# Nanobody recognition of a GDSL esterase/lipase

The target is a GDSL esterase/lipase from Glycine subgen. Soja.

Target sequence: MESLVKQMSVNLKRLHSLGIKKVAVGLLQPIGCFPGLNVIFCRTNCIGLLNVISKDHNKMLLKAVQELNKEAAVKSVFITLDLYNSFLSAIETMQKKRAEKSTLMNPLQPCCEGNKLEDSCGSVDDEGSKKYSLCENPKLSFFWDTLHPSQNGWFAVYTILQSTLGQLIT

Starting nanobody, numbered sequentially along its chain: EVKLVESGGGLVQPGGSLRLSCAASGSTRIGLLMGWYRQTPGKQRDLVADILSSGYTLYGDSVKGRFTISRDNTKNTVYLQMNSLKPEDTAVYYCYGILGLVRAYWGQGTQVTVSS

Predicted structure:
Amino acid sequence: MESLVKQMSVNLKRLHSLGIKKVAVGLLQPIGCFPGLNVIFCRTNCIGLLNVISKDHNKMLLKAVQELNKEAAVKSVFITLDLYNSFLSAIETMQKKRAEKSTLMNPLQPCCEGNKLEDSCGSVDDEGSKKYSLCENPKLSFFWDTLHPSQNGWFAVYTILQSTLGQLIT
Amino acid sequence: EVKLVESGGGLVQPGGSLRLSCAASGSTRIGLLMGWYRQTPGKQRDLVADILSSGYTLYGDSVKGRFTISRDNTKNTVYLQMNSLKPEDTAVYYCYGILGLVRAYWGQGTQVTVSS
């Protein structure tokens, strides 16, 4: 984690030195919520101890961004996108709504998933038969596959981040 | 093929102790997260304890102070020392592991029964 943040800082300095005036720096999302890791709990909750890894990374990254902005002598060259809290907030909102209306899709369930542990979304066998399954309504999913948000998932996250994203154009 | 193999379950009297072991075999990846959940019939699995490869631990409230999780990274093995056992600790104890960031695995479970 520490060496990754140091390398990111070097790369961010390089971007600024090339004349880029605003840079968005994504915080690490809550990795304990990834469906590929969360399958072992029937996707009822995120794995809290894995989210500690995300929090520790983000603490170091936020500190590094603060120092980079001091060195740049210009306020807010590097703007952090809080993917950690925005993902959690979006997921918790969908979980709360699902608790009130059980027909809603579980946000931790991916829409596309391999039939076996070793199979991937989109994979086929030698006869061309699908080795994966799709959910009934992809537009209601939060995760498209075991790692990636769906279009709906990203929309929910970006809605939470709108004011932060506005800072990049000022 | 990756397997998580539990051992150490059994029957014990109230106030007794047991030590559970779980070894990951068939993988060269270190267990990023390993731990234990337990399940009584008709209920969801509850966190008992988990541990990161770094040594960070998390305990369920009902076992804090009585159970200790530890690991041997060279053997990719996690241990659960269960002291001061109560009848309420009776359950099937499942090992789980996340080996690298690839996927998660469950063991088949080991029965722990705390009864006179």

All structures and binding outcomes here are computed, and none has been checked by experiment.

## 1. Position 102

The variant with arginine in place of Val102 shows parity in predicted affinity. Neither side chain at this CDR3 position yields a reliable binding geometry, so the starting design remains the running best.

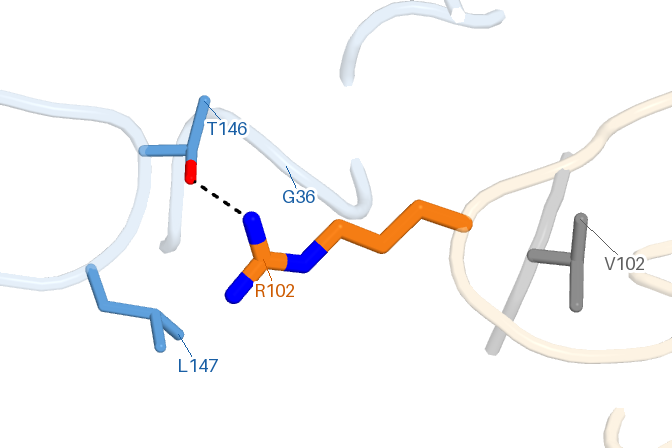
Arginine (orange) in place of Val102 (gray, overlaid on the variant's pose), with target Gly36, Thr146 and Leu147 in blue. Each close-up shows one of several predicted models, with close polar atoms joined by dashes; the text counts only contacts that most of the models share.

## 2. Position 100

In this binder, aspartate in place of Gly100 greatly boosts predicted binding. A credible pose emerges, although the CDR3 aspartate makes no lasting target contact. Replacing flexible glycine may restrict the loop to a useful shape, but the contacts offer no explanation. The substitution is kept.

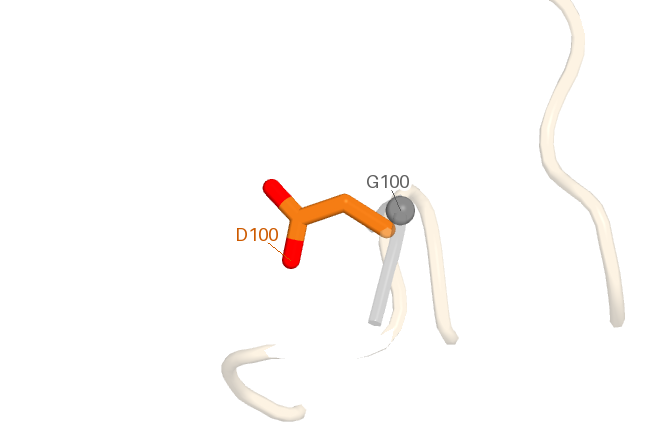
Aspartate in place of Gly100, with no target residue near enough to draw.

## 3. Position 101

With asparagine in place of Leu101, predicted affinity decreases sharply. The CDR3 leucine only grazes target Ile31 and Leu37, yet the variant cannot be placed reliably. A polar amide probably suits these aliphatic neighbours poorly. Leu101 stays.

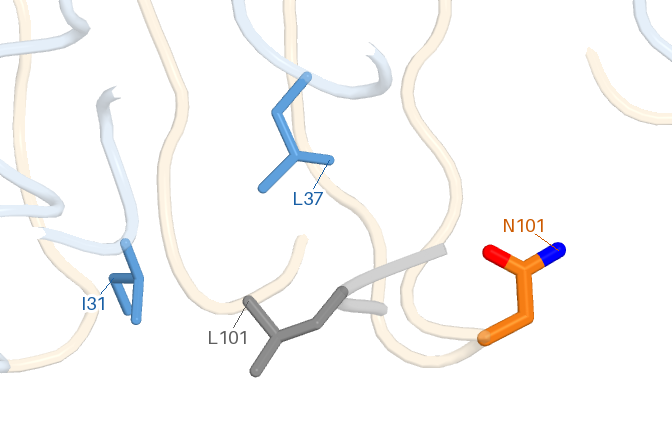
Asparagine in place of Leu101, overlaid on the earlier pose beside target Ile31 and Leu37.

## 4. Positions 32 and 56

Against the running best, the variant with isoleucine in place of Leu32 and arginine in place of Tyr56 has a firmer predicted hold. In CDR1, Leu32 rests against target Ile53, whereas isoleucine only brushes that residue and Leu50. In CDR2, arginine preserves tyrosine's contact with target Val52 and adds a salt bridge to target Asp56. The charge pair is a plausible source of the gain, though neither substitution is tested alone. Both are carried forward.

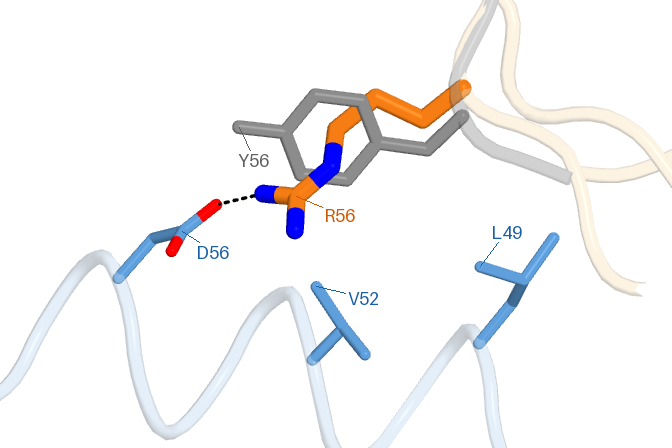
Arginine in place of Tyr56, with target Leu49, Val52 and Asp56.

## 5. Positions 29 and 98

Leucine in place of Arg29, together with valine in place of Ile98, gives about the same predicted affinity. Position 29 in CDR1 has no persistent partner in either form. In CDR3, valine still meets target Leu37, so the shorter branched side chain seems sufficient. Neither substitution is kept.

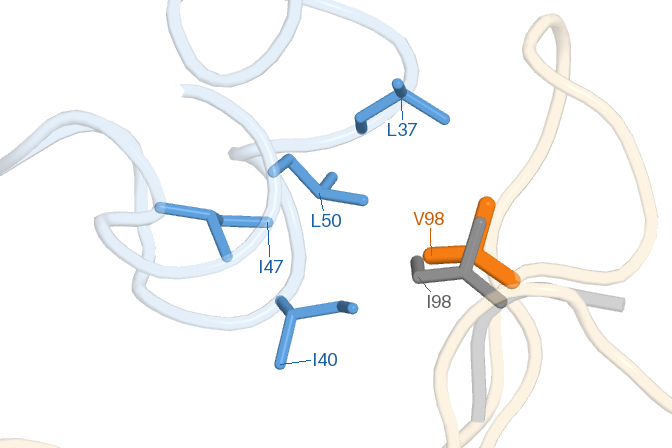
Valine in place of Ile98, with target Leu37, Ile40, Ile47 and Leu50.

## 6. Position 100

Proline in place of Asp100 does not appreciably alter predicted binding. Aspartate's by now faint contact with target Leu37 disappears. Nearby, binder Val102 gains contact with that leucine while binder Leu101 leaves target Ile31. Aspartate and proline both restrict the backbone more than glycine, suggesting that loop shape matters more here than charge. Asp100 stays.

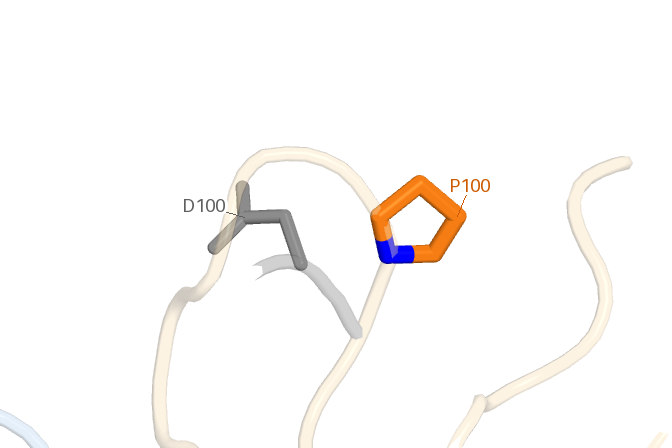
Proline in place of Asp100, with no target residue within drawing range.

## 7. Position 103

As a result of asparagine in place of Arg103, predicted affinity falls steeply. The CDR3 arginine lightly touches target Gly36, Leu37 and Leu117, while the shorter asparagine holds none of them steadily. The framework also suffers: binder Tyr37 leaves target Ile40, and binder Arg45 loses both its hydrogen bond to that residue's backbone and its contact with target Cys42. Arg103 may help seat the wider interface, and it is retained.

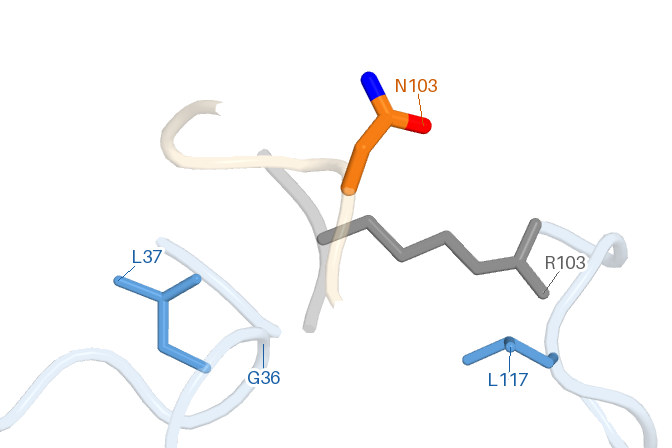
Asparagine in place of Arg103, with target Gly36, Leu37 and Leu117.

## 8. Positions 31 and 58

With leucine in place of Gly31 and asparagine in place of Leu58, the modelled hold is firmer than the running best's. Position 31 in CDR1 makes no stable contact before or after. In CDR2, asparagine keeps leucine's contact with target Leu49 but gives up Gly48.

New nonpolar contacts appear in CDR3, where Ile98, Val102 and Ala104 meet target Leu50, Leu147 and Leu37, respectively. The benefit therefore looks indirect and cannot be assigned to either substitution. Both join the running best.

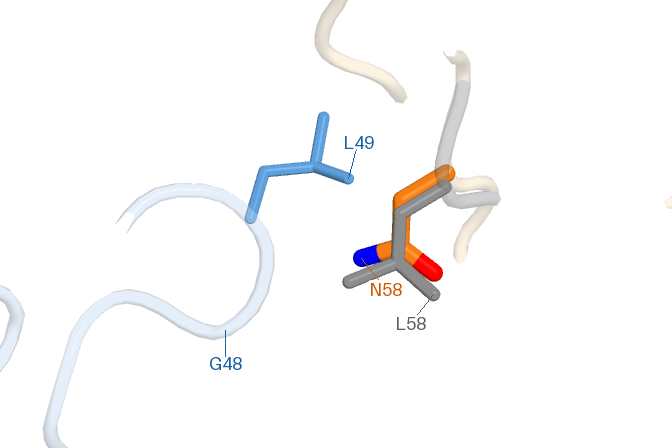
Asparagine in place of Leu58, with target Gly48 and Leu49.

## 9. Positions 102 and 104

The variant with isoleucine in place of Val102 and aspartate in place of Ala104 shows a large loss of predicted affinity. Beforehand, valine lies against target Leu147, and alanine against target Leu37 and Ile40. The variant docks differently: isoleucine sits among target Ala90, Thr93, Ala156, Thr159 and Ile160, and aspartate forms a salt bridge with target Lys97. The cost of burying a carboxylate may drive the binder from its nonpolar site. Both substitutions are dropped.

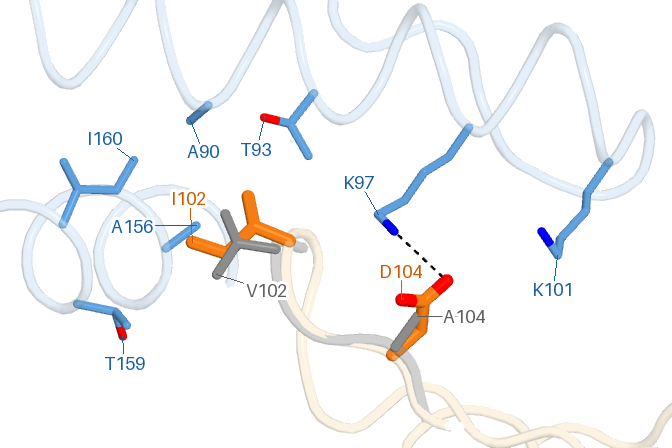
Isoleucine in place of Val102 and aspartate in place of Ala104, with the earlier binder overlaid on the new pose near target Thr93, Lys97 and Ile160.

## 10. Positions 29 and 102

In this binder, leucine in place of Arg29 and arginine in place of Val102 leave predicted binding essentially unaltered. Position 29 again has no steady partner. Arginine trades valine's packing against target Leu147 for glancing contacts with it and Leu37, apparently at little cost. The running best is unchanged.

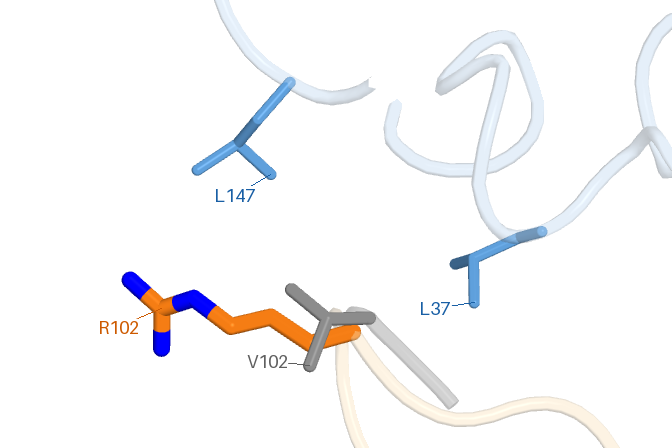
Arginine in place of Val102, with target Leu37 and Leu147.

## 11. Positions 50 and 98

With tyrosine in place of Asp50 and leucine in place of Ile98, predicted affinity decreases. In CDR2, aspartate contacts target Leu49. Tyrosine keeps that contact, adds a hydrogen bond to the same residue's backbone and reaches target Leu50 and Ile53. Leucine at 98 retains target Leu37 but loses Leu50.

The pose shifts, bringing binder Leu47 onto target Leu49 and Leu50 and letting binder Tyr96 hydrogen-bond to the backbone of target Leu37. However, binder Leu33 loses target Leu49 and Leu50, and binder Arg45 loses target Cys42. The bulky ring may displace better contacts than it creates. Neither substitution is kept.

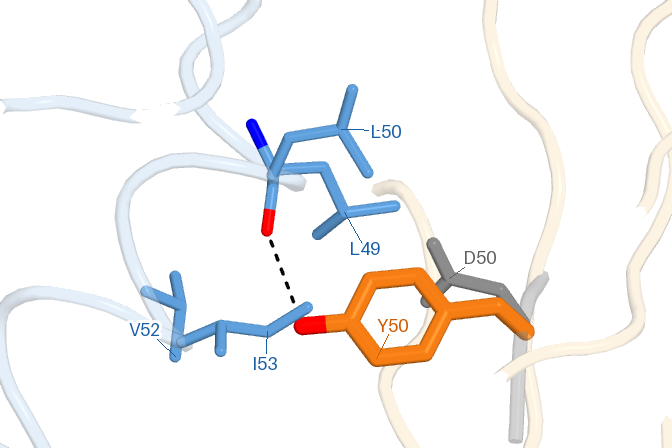
Tyrosine in place of Asp50, with the earlier binder overlaid on the new pose near target Leu49, Leu50, Val52 and Ile53.

## 12. Positions 50 and 103

Judged against the running best, the variant with leucine in place of Asp50 and aspartate in place of Arg103 has a far looser predicted hold. Position 50 still meets target Leu49, and position 103 still skims target Leu37, whose backbone gains a hydrogen bond with binder Tyr96. However, binder Arg45 and Ala104 lose target Cys42 and Ile40, respectively. This echoes the earlier removal of Arg103, although position 50 may contribute. Both substitutions are discarded.

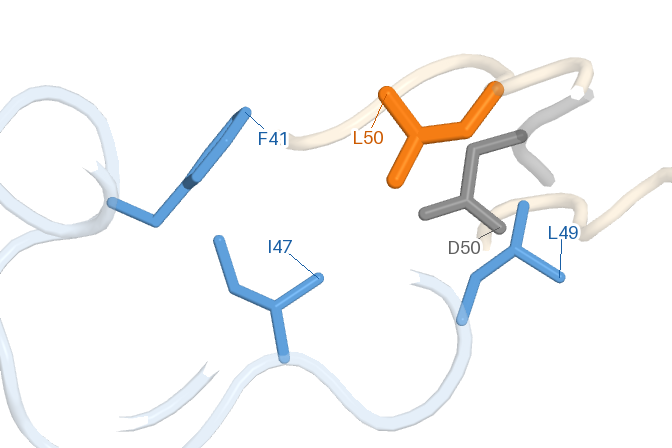
Leucine in place of Asp50, with target Phe41, Ile47 and Leu49.

## 13. Position 33

Lysine in place of Leu33 brings a large loss of predicted affinity. The CDR1 leucine nestles against target Leu49 and Leu50, and with lysine no dependable pose remains. This patch probably cannot compensate for stripping water from a charged amine. Leu33 stays.

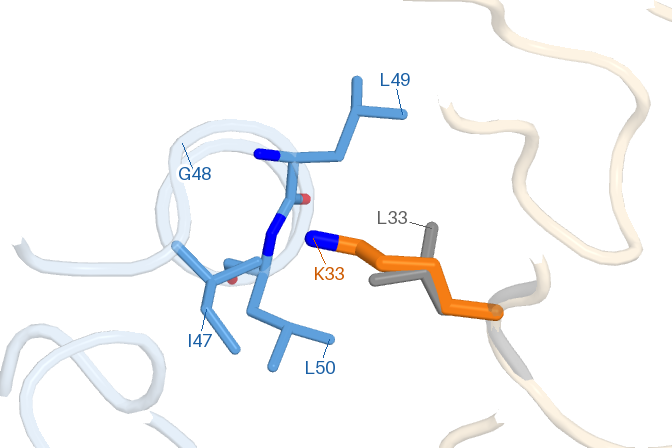
Lysine in place of Leu33, overlaid on the earlier pose beside target Ile47, Gly48, Leu49 and Leu50.

## 14. Position 102

Arginine in place of Val102, now alone on the running best, leaves predicted binding about the same. Both residues lie against target Leu147. Arginine's methylene groups may supply the contact while its charged tip stays in water. Val102 is retained.

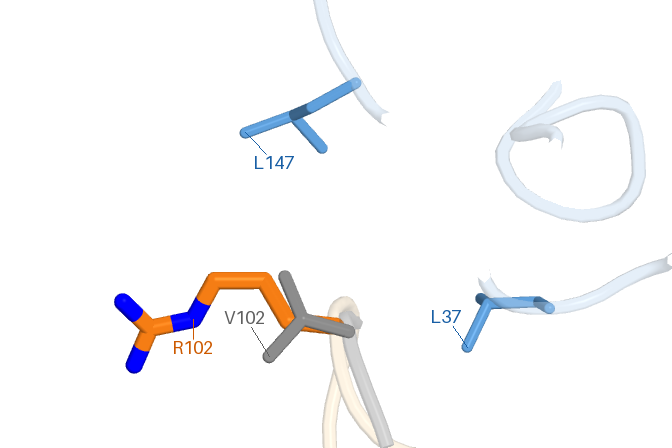
Arginine in place of Val102, beside target Leu37 and Leu147.

## 15. Positions 52 and 96

As a result of asparagine in place of Leu52 and tryptophan in place of Tyr96, predicted affinity decreases. The CDR2 leucine covers target Leu49 and Ile53, whereas asparagine scarcely reaches Leu49, which binder Arg56 now contacts. In CDR3, tryptophan preserves tyrosine's contacts with target Ile40 and Phe41. Lost packing at 52 is the likelier cause, though it is not isolated. Neither substitution is kept.

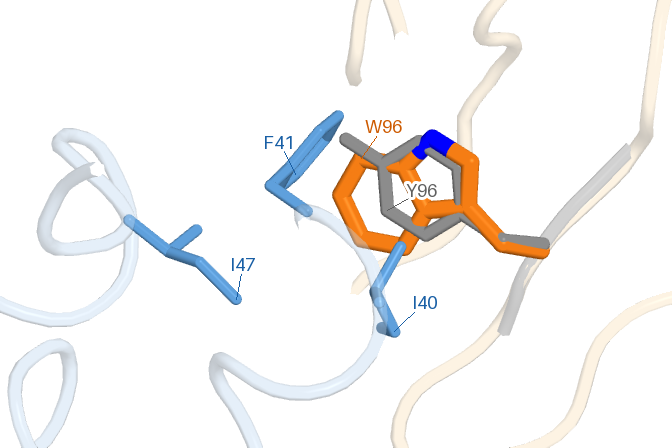
Tryptophan in place of Tyr96, with target Ile40, Phe41 and Ile47.

## 16. Positions 52 and 96

With lysine in place of Leu52 and asparagine in place of Tyr96, the expected hold is far looser than the running best's. No convincing pose survives. A charge replaces the partner of target Leu49 and Ile53, and a small amide replaces the ring beside target Ile40 and Phe41. Either mismatch could be responsible, and both substitutions are dropped.

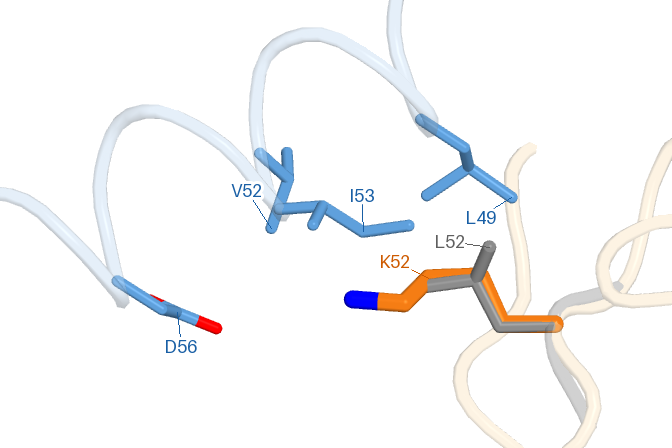
Lysine in place of Leu52, overlaid on the earlier pose beside target Leu49, Val52, Ile53 and Asp56.

## What the target asks of a binder

The best design overall is variant 8: EVKLVESGGGLVQPGGSLRLSCAASGSTRILILMGWYRQTPGKQRDLVADILSSGRTNYGDSVKGRFTISRDNTKNTVYLQMNSLKPEDTAVYYCYGILDLVRAYWGQGTQVTVSS

It differs from the start by Leu31, Ile32, Arg56, Asn58 and Asp100, and is predicted to bind far better, through a confidently modelled interface.

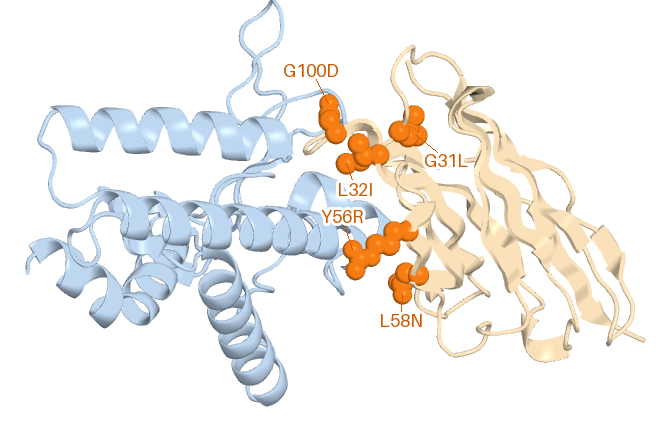
The final complex, with the target pale blue, the binder pale orange and the substituted side chains as orange spheres.

The predictions favor nonpolar side chains against this largely helical, hydrophobic site. Binder Ile32, Leu33 and Leu52 cover the patch formed by target Leu49, Leu50 and Ile53. The aromatic rings of binder Tyr37, Tyr96 and Trp106 gather around target Val39 to Phe41, beside the backbone hydrogen bond from binder Arg45 to target Ile40. In CDR3, aliphatic Ile98, Leu101 and Ala104 engage the target's Ile31, Leu37, Ile40 and Leu50.

Charge is favored selectively: binder Arg56 pairs with target Asp56, and binder Arg103 appears important despite its light contacts. Position 100 does better with aspartate or proline than with glycine, while positions 29 and 102 tolerate arginine as well as leucine and valine, respectively.

The predictions disfavor lysine at 33, asparagine at 101 and removal of Arg103. Paired substitutions also caution, less conclusively, against polar residues at 52, a small amide at 96, a carboxylate at 104 and larger hydrophobic replacements for Asp50. Designs that gain new contacts by moving out of the established pose are predicted to bind more weakly.